The target is a PDZ domain-containing protein from Oceanobacillus, possibly just one domain of it, and the binder is a nanobody.

Target sequence: MGIVHSSAKGNIGTEVLQVKESSTADTAEIKPNDIILEMDGDKITGYEAFELTLNKRAVHSYVHLIILRKNKRISVNCMVDNYPETY

Starting nanobody: QVQLVQSGGGLVQAGGSLRLSCAASVRDFDWTSFGWYRQAPGKQRELVADINPLGDTDYADSGKGRFTISRDNAKNTVYLQMNRLKPEDTAVYYCHAEDFLGPPNEAWGQGTQVTVSS

A model of the two together, with the target as the first chain:
């Protein structure tokens, strides 16, 4: 997906810190300081919840994200990158 | 089932203060955004202030510096502190909730009259 993120305060979402240029997150118009709150109906409480939920998805499939941006709820679809799933 | 019950309001002289309260029965208060809106006679309802689940706030110019929105997650209650009230602040005030989980879902409180006399 091409983001650097960390748990937001209060365990409410994960905050996007950086978006890699030309990544699938960049193409979906995810921006720094966005808070990702939900992925495909699953609550994202922080960094680990995001990683665990994303790891269940097939590469090149799409996930539906609910994002908090400047006090607005925003819905985006983002493709899962070709990411190494073993480590 | 979302339900917002407002309290506070009433008649106050110009320069005075009021605190509005909104008790929220929502699915997940901590993951809900809240706002205060107002509607004066013959005017459209307008946003006064909002607060997101992270506690970040935003204010309309009409009340900036005089109004403060806050939330108490332990009591599931949202507040609007209104200071240095002016006659032009006279309106029905509504609290509003928007749940961020699942499909968009919102609710409105019943409204409370604020009347500021000169």
């Amino acid at each position: 997906m091409g983001i650097v993120h960390s748990s937001a305060k209060g365990n409410i979402g994960t905050e996007v810190l950086q978006v890699k240029e030309s990544s699938t997150a960049d193409t979906a118009e995810i921006k720094p300081n966005d808070i990702i709150l939900e992925m495909d109906g699953d609550k994202i409480t922080g960094y680990e919840a995001f990683e665990l939920t994303l790891n269940k998805r097939a590469v090149h499939s799409y996930v539906h994200l609910i994002i908090l941006r400047k006090n607005k709820r925003i819905s985006v679809n983002c493709m899962v990158d070709n990411y190494p799933e073993t480590y | 089932q979302v339900q917002l019950v407002q309290s506070g309001g009433g008649l106050v002289q110009a320069g005075g203060s009021l605190r509005l309260s909104c008790a929220a029965s929502v699915r997940d208060f901590d993951w809900t955004s809240f706002g205060w809106y107002r509607q004066a006679p013959g005017k459209q309802r307008e946003l006064v202030a909002d607060i997101n689940p992270l506690g970040d706030t935003d204010y309309a110019d009409s009340g900036k510096g005089r109004f403060t929105i806050s939330r108490d997650n332990a009591k599931n209650t949202v507040y609007l502190q209104m200071n240095r009230l002016k006659p032009e602040d006279t309106a029905v005030y509504y609290c509003h909730a928007e749940d961020f989980l699942g499909p968009p879902n919102e609710a409105w409180g019943q409204g409370t009259q604020v009347t500021v006399s000169s």

Every complex here is a computer model, and every outcome is a prediction drawn from it, not a measurement. Nanobody residues are numbered sequentially along the chain.

At the start, all three binding loops meet the target. In CDR1, the binder's Trp31 lies against the target's Ile12, Leu37, Lys43 and Thr45. In CDR2, Leu54 rests on Lys9, Ile12, Ile35 and Leu68, while Asp56 forms a salt bridge with Lys9. In CDR3, Phe100 covers the strand residues Leu37, Leu68, Lys72 and Arg73. Each candidate is built on the best design so far, the template, and compared with it.

What happens if the binder changes tryptophan 31 to arginine, aspartate 58 to leucine and glycine 102 to serine? Trp31 covers the target's Ile12 and Leu37, Asp58 grazes Asn71, and Gly102 makes backbone hydrogen bonds to Glu38 and Arg73. Computed binding goes down sharply, and no reliable pose emerges. Arginine may sit poorly beside hydrophobic residues and the positive Lys43, but no mutation can be singled out.

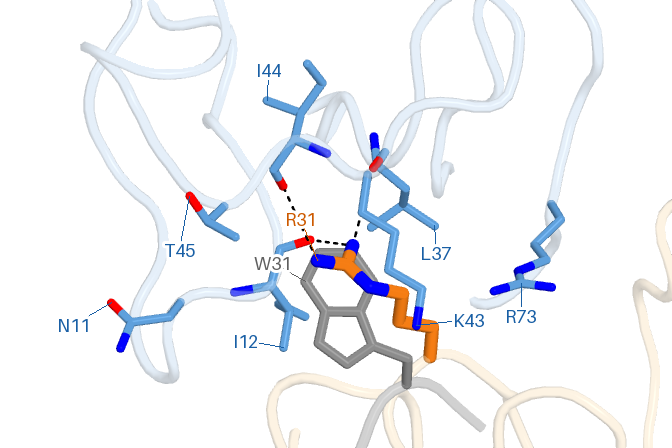
Tryptophan 31 to arginine near Ile12, Leu37 and Lys43, with the old side chain gray, the new one orange and target residues blue. Throughout, dashed lines are the polar contacts of just the one model drawn; a bond that most other predictions lack is treated as absent in the text.

How about leucine 54 to phenylalanine, leucine 101 to histidine and proline 103 to tryptophan? Leu54 nestles against the target's Ile12, Ile35 and Leu68, Leu101 leans on Lys43, and Pro103 brushes Arg73. This candidate comes out far behind in the prediction, with no trustworthy placement. All three replacements bring aromatic rings, so crowding is a possible cause.

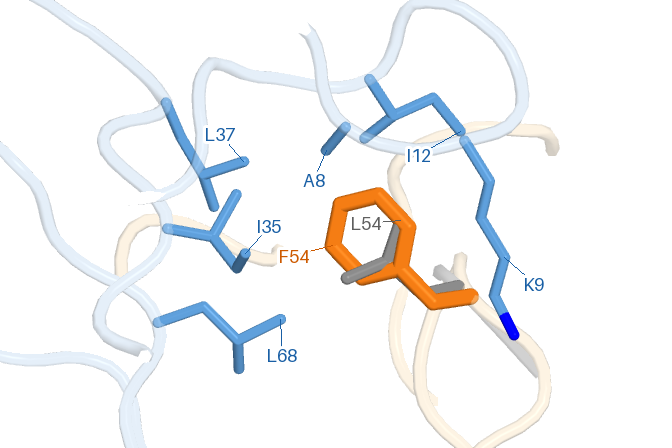
Leucine 54 to phenylalanine, laid onto the template's pose near Lys9, Ile12, Ile35 and Leu68.

Suppose leucine 54 to phenylalanine comes with aspartate 28 to tryptophan and aspartate 50 to tyrosine? Asp28 forms a salt bridge with the target's Lys43, and Asp50 hydrogen-bonds to Asn71. Predicted affinity falls steeply, and the model cannot settle on a pose. Phe54 is shared with the previous candidate, which makes it a suspect, though it is never tested alone.

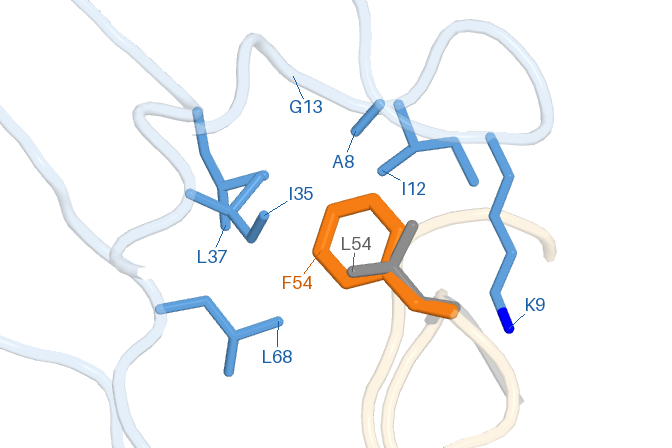
Leucine 54 to phenylalanine in this combination, overlaid on the template's pose beside Ile12, Ile35 and Leu68.

What of proline 53 to asparagine, threonine 57 to isoleucine and leucine 101 to alanine? Pro53 skims the target's Ile12 and Leu68, Thr57 skims Asn71, and Leu101 rests on Lys43. The combination is predicted to be severely damaging and yields no dependable pose. Losing proline's rigidity or leucine's bulk could each contribute.

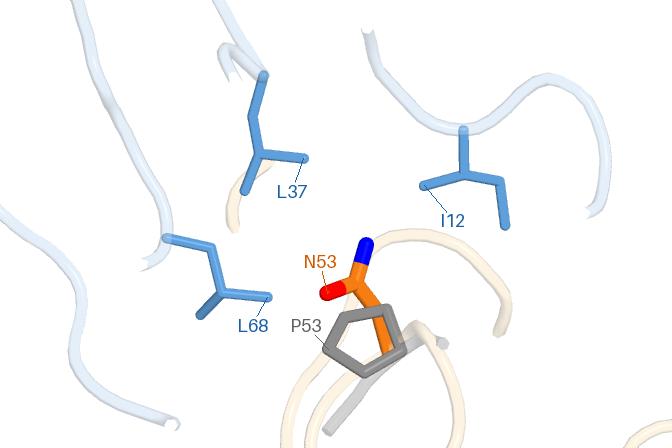
Proline 53 to asparagine, with the target's Ile12, Leu37 and Leu68.

Now a single mutation: what does tryptophan 31 to aspartate do? The old ring spans the target's Ile12, Leu37, Lys43 and Thr45. The change is expected to reduce affinity greatly, and no convincing complex forms. Aspartate could in principle pair with Lys43, but a small charged group probably cannot replace the ring's cover of a hydrophobic surface.

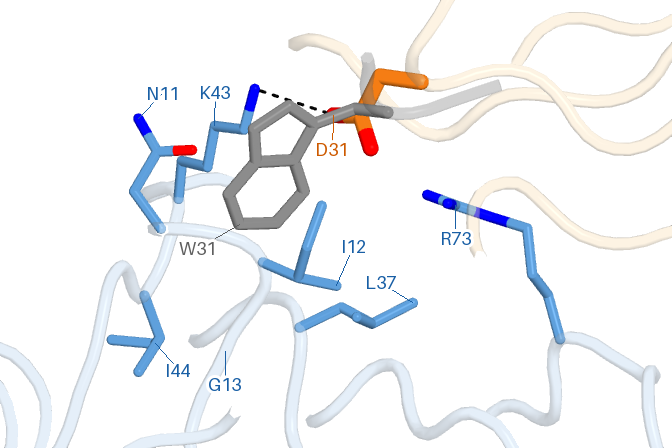
Tryptophan 31 to aspartate, near Ile12, Leu37 and Lys43.

And asparagine 52 to threonine? Asn52 touches the target's Leu68 and Asn71 and hydrogen-bonds to the latter. Computed binding drops a long way, leaving the pose uncertain. Threonine is polar too, but it is shorter and branches next to the backbone, so it may be unable to reproduce the amide's bond.

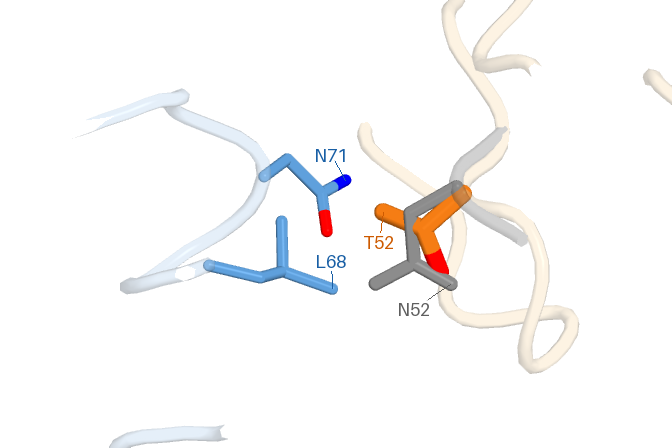
Asparagine 52 to threonine, placed on the template's pose beside Leu68 and Asn71.

How does CDR3 respond to aspartate 99 to glycine, glycine 102 to glutamate and proline 104 to threonine? Asp99 grazes the target's Arg73, Pro104 lies against it, and Gly102 bonds to it and to Glu38. The set is predicted to be tolerated, with little change, and the template stays. None of the new residues keeps a steady contact. The binder's Phe100 gains Ile12 and Leu101 gains Leu37 and Glu38, perhaps offsetting these losses and others at Trp31, Asp50 and Asn52.

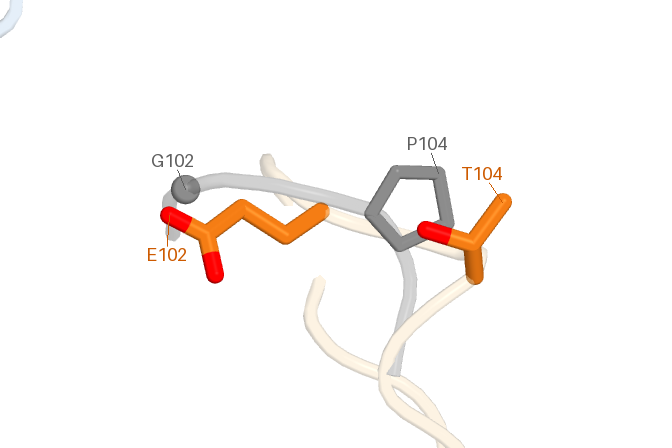
Glycine 102 to glutamate and proline 104 to threonine, with the old binder laid onto the new pose and no target residue close enough to draw.

What about glycine 102 to glutamate alone, at the site of those backbone bonds to Glu38 and Arg73? Predicted affinity holds about level, and the mutation is not kept. Glu102 has no lasting contact. The binder's Leu101 leaves Lys43 and Pro104 leaves Arg73, while Phe100 reaches Ile66, suggesting that this loop can trade one set of contacts for another.

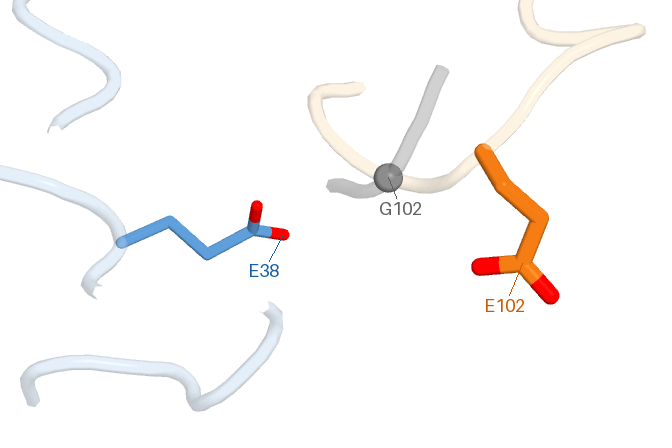
Glycine 102 to glutamate, beside the target's Glu38.

Next door, what follows from proline 103 to aspartate? Pro103 only brushes the target's Arg73. The candidate comes out behind in the prediction, without a reliable pose. A negative charge near arginine looks attractive, but the proline may matter more for shaping the loop.

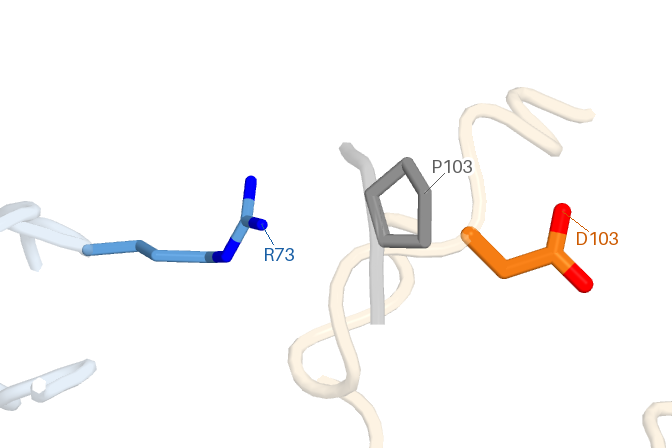
Proline 103 to aspartate, near the target's Arg73.

What does the model make of tryptophan 31 to tyrosine, again at the ring lying over Ile12, Leu37, Lys43 and Thr45? Computed binding goes up, and this becomes the template. Tyr31 still covers the target's Ile12, Leu37 and Lys43 and adds hydrogen bonds to the backbone of Asn11 and Ile44, while Leu101 picks up Glu38. Tyrosine probably suits the site because it keeps the aromatic face that arginine and aspartate lack and adds a hydroxyl.

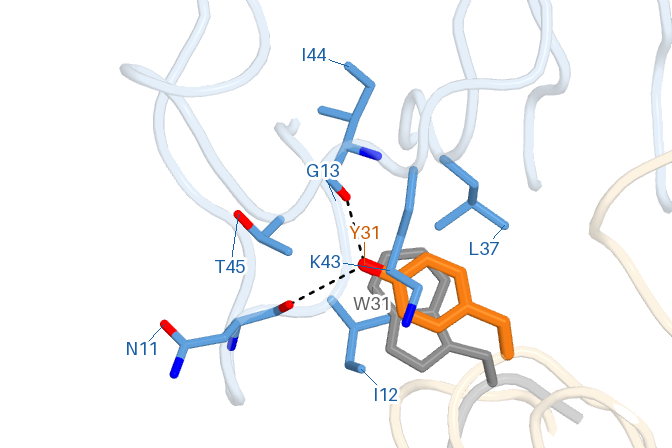
Tryptophan 31 to tyrosine, among Asn11, Ile12, Leu37, Lys43 and Ile44.

Where does aspartate 30 to leucine lead? Asp30 makes only glancing contact with the target's Ile12. The prediction is essentially unchanged, so aspartate stays. Leu30 also just grazes Ile12, apparently too lightly for its hydrophobic side chain to count.

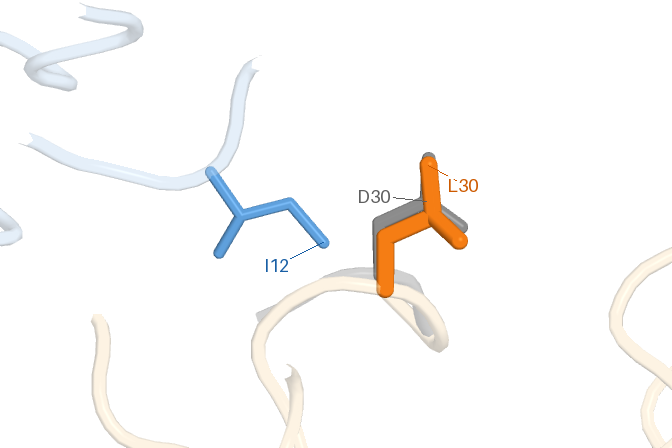
Aspartate 30 to leucine, beside the target's Ile12.

Consider threonine 32 to valine: what happens at a residue with no steady target contact? The mutation is expected to enhance affinity and joins the template. Val32 makes no steady contact either, but the binder's Asp30 now settles against Ile12 and Pro53 against Leu68. Swapping a hydroxyl for a methyl may help indirectly, by positioning the neighboring loops.

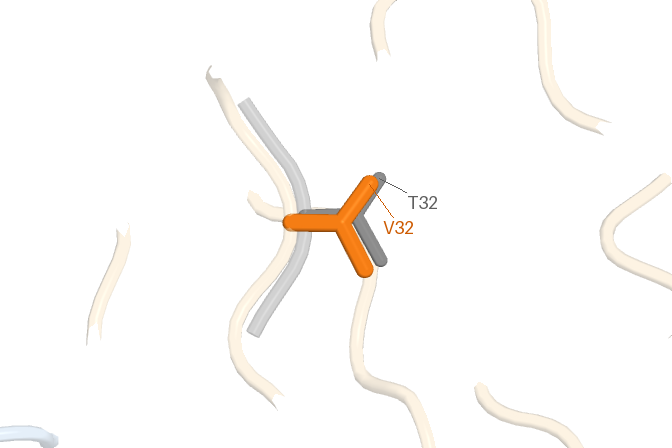
Threonine 32 to valine, with no target residue close enough to draw.

And threonine 57 to glycine, where the current template likewise has no lasting contact? Computed binding barely moves, and threonine is retained. Gly57 also stays clear of the target, so this side chain seems to contribute little.

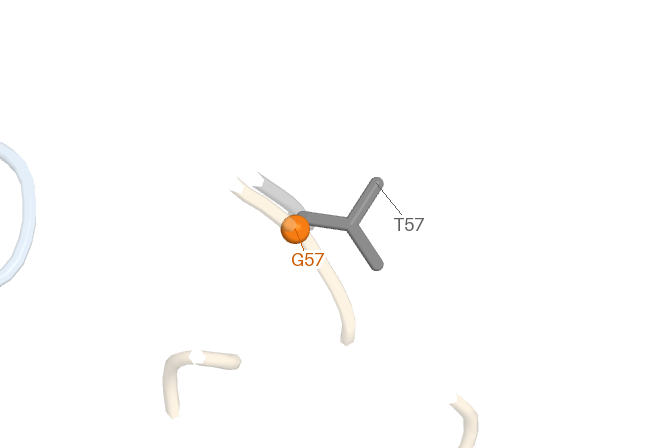
Threonine 57 to glycine, with no target residue near enough to show.

What comes of leucine 101 to isoleucine, at a residue resting on the target's Lys43? Predicted affinity falls sharply. Ile101 actually touches Leu37 and Glu38 as well as Lys43, but elsewhere the binder's Asp30 loses Ile12, Pro53 loses Leu68 and Glu98 loses Arg73. Branching closer to the backbone may shift how the nanobody sits, though the contacts do not fully explain so large a drop.

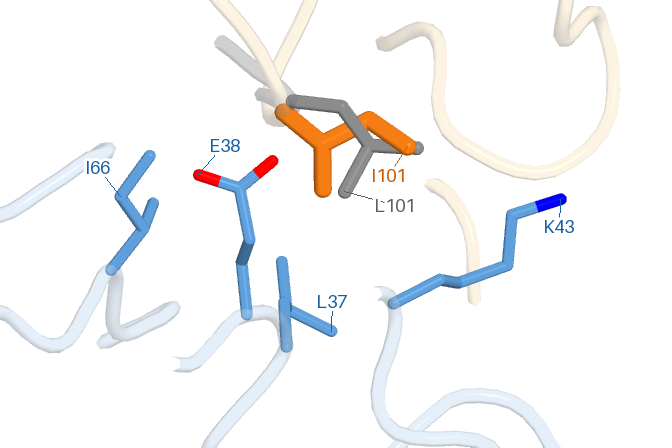
Leucine 101 to isoleucine, with Leu37, Glu38, Lys43 and Ile66.

How does aspartate 28 to serine fare, given Asp28's salt bridge with the target's Lys43? It is predicted to be damaging. Ser28 hardly reaches the lysine, and probably offers neither the charge to pair with it nor the bulk to lie against it.

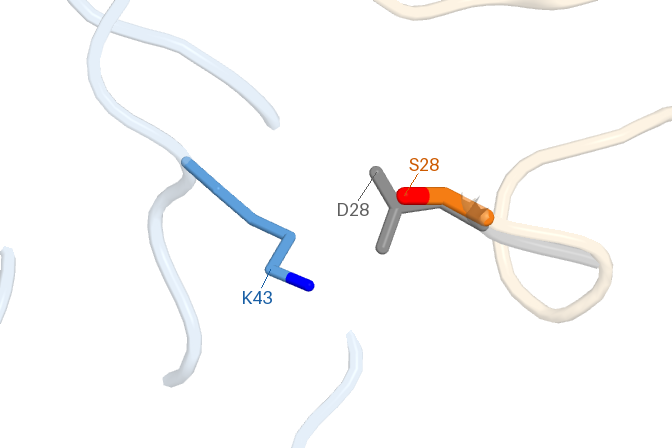
Aspartate 28 to serine, near the target's Lys43.

What if aspartate 28 to tryptophan comes with isoleucine 51 to glutamine and phenylalanine 100 to methionine? Asp28 pairs with the target's Lys43, and Ile51 has no steady contact. Phe100 lies on Leu37, Leu68, Lys72 and Arg73, with a backbone hydrogen bond to Arg73. The candidate comes out ahead in the prediction, and all three mutations are kept. Trp28 lies against Lys43, plausibly replacing the salt bridge with packing, and Gln51 stays off the target. Met100 retains Leu37 and Arg73, including the bond. Asp50 loses its bond to Asn71, Pro53 leaves Leu68 and Glu98 leaves Arg73, so the contacts do not readily explain the gain, and no single mutation can take credit.

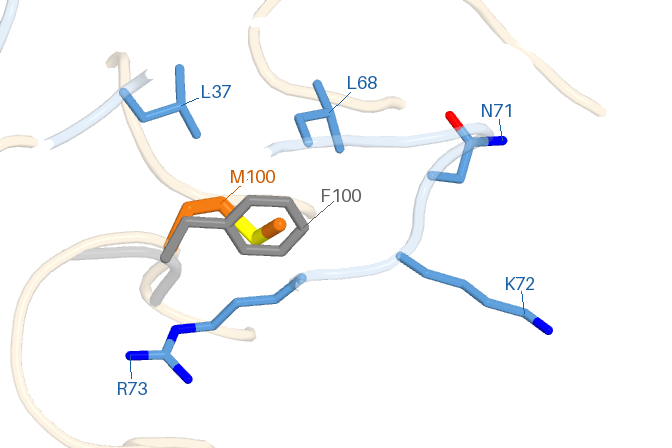
Phenylalanine 100 to methionine, with Leu37, Leu68, Lys72 and Arg73.

That candidate is the best overall, carrying Trp28, Tyr31, Val32, Gln51 and Met100. Its predicted binding is far better than the starting design's, with moderate confidence in the modeled interface.

Final nanobody: QVQLVQSGGGLVQAGGSLRLSCAASVRWFDYVSFGWYRQAPGKQRELVADQNPLGDTDYADSGKGRFTISRDNAKNTVYLQMNRLKPEDTAVYYCHAEDMLGPPNEAWGQGTQVTVSS

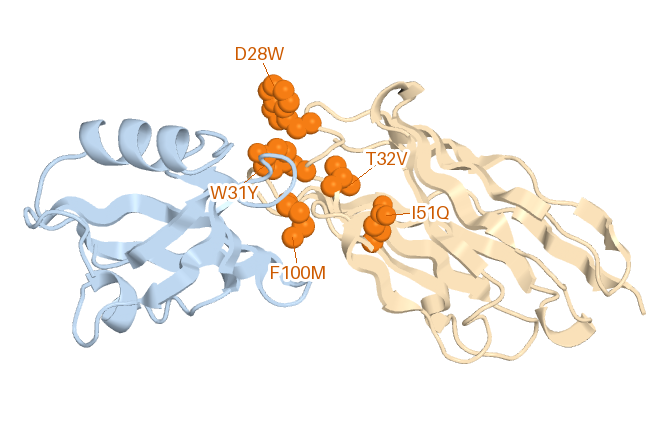
The final complex, with the target pale blue, the binder pale orange and side chains that differ from the start as orange spheres.

So what does this target want? The predictions favor covering its hydrophobic Ile12, Ile35, Leu37 and Leu68 while meeting the polar groups around them. On the binder, that means an aromatic residue at 31, best of those tried a tyrosine that bonds to the target's backbone, with valine beside it at 32. They favor asparagine at 52 for Asn71, and leucine over isoleucine at 101. Position 100 supplies a hydrophobic side chain against Leu37 and Arg73, and position 28 appears to need either negative charge or a broad ring for Lys43. Leu54 and the Asp56 salt bridge with Lys9 persist in the best design, though neither is tested alone. Positions 30, 57 and 102 tolerate the single changes tried. The predictions argue against charge at 31, serine at 28, threonine at 52, aspartate in place of Pro103 and, less certainly, phenylalanine at 54.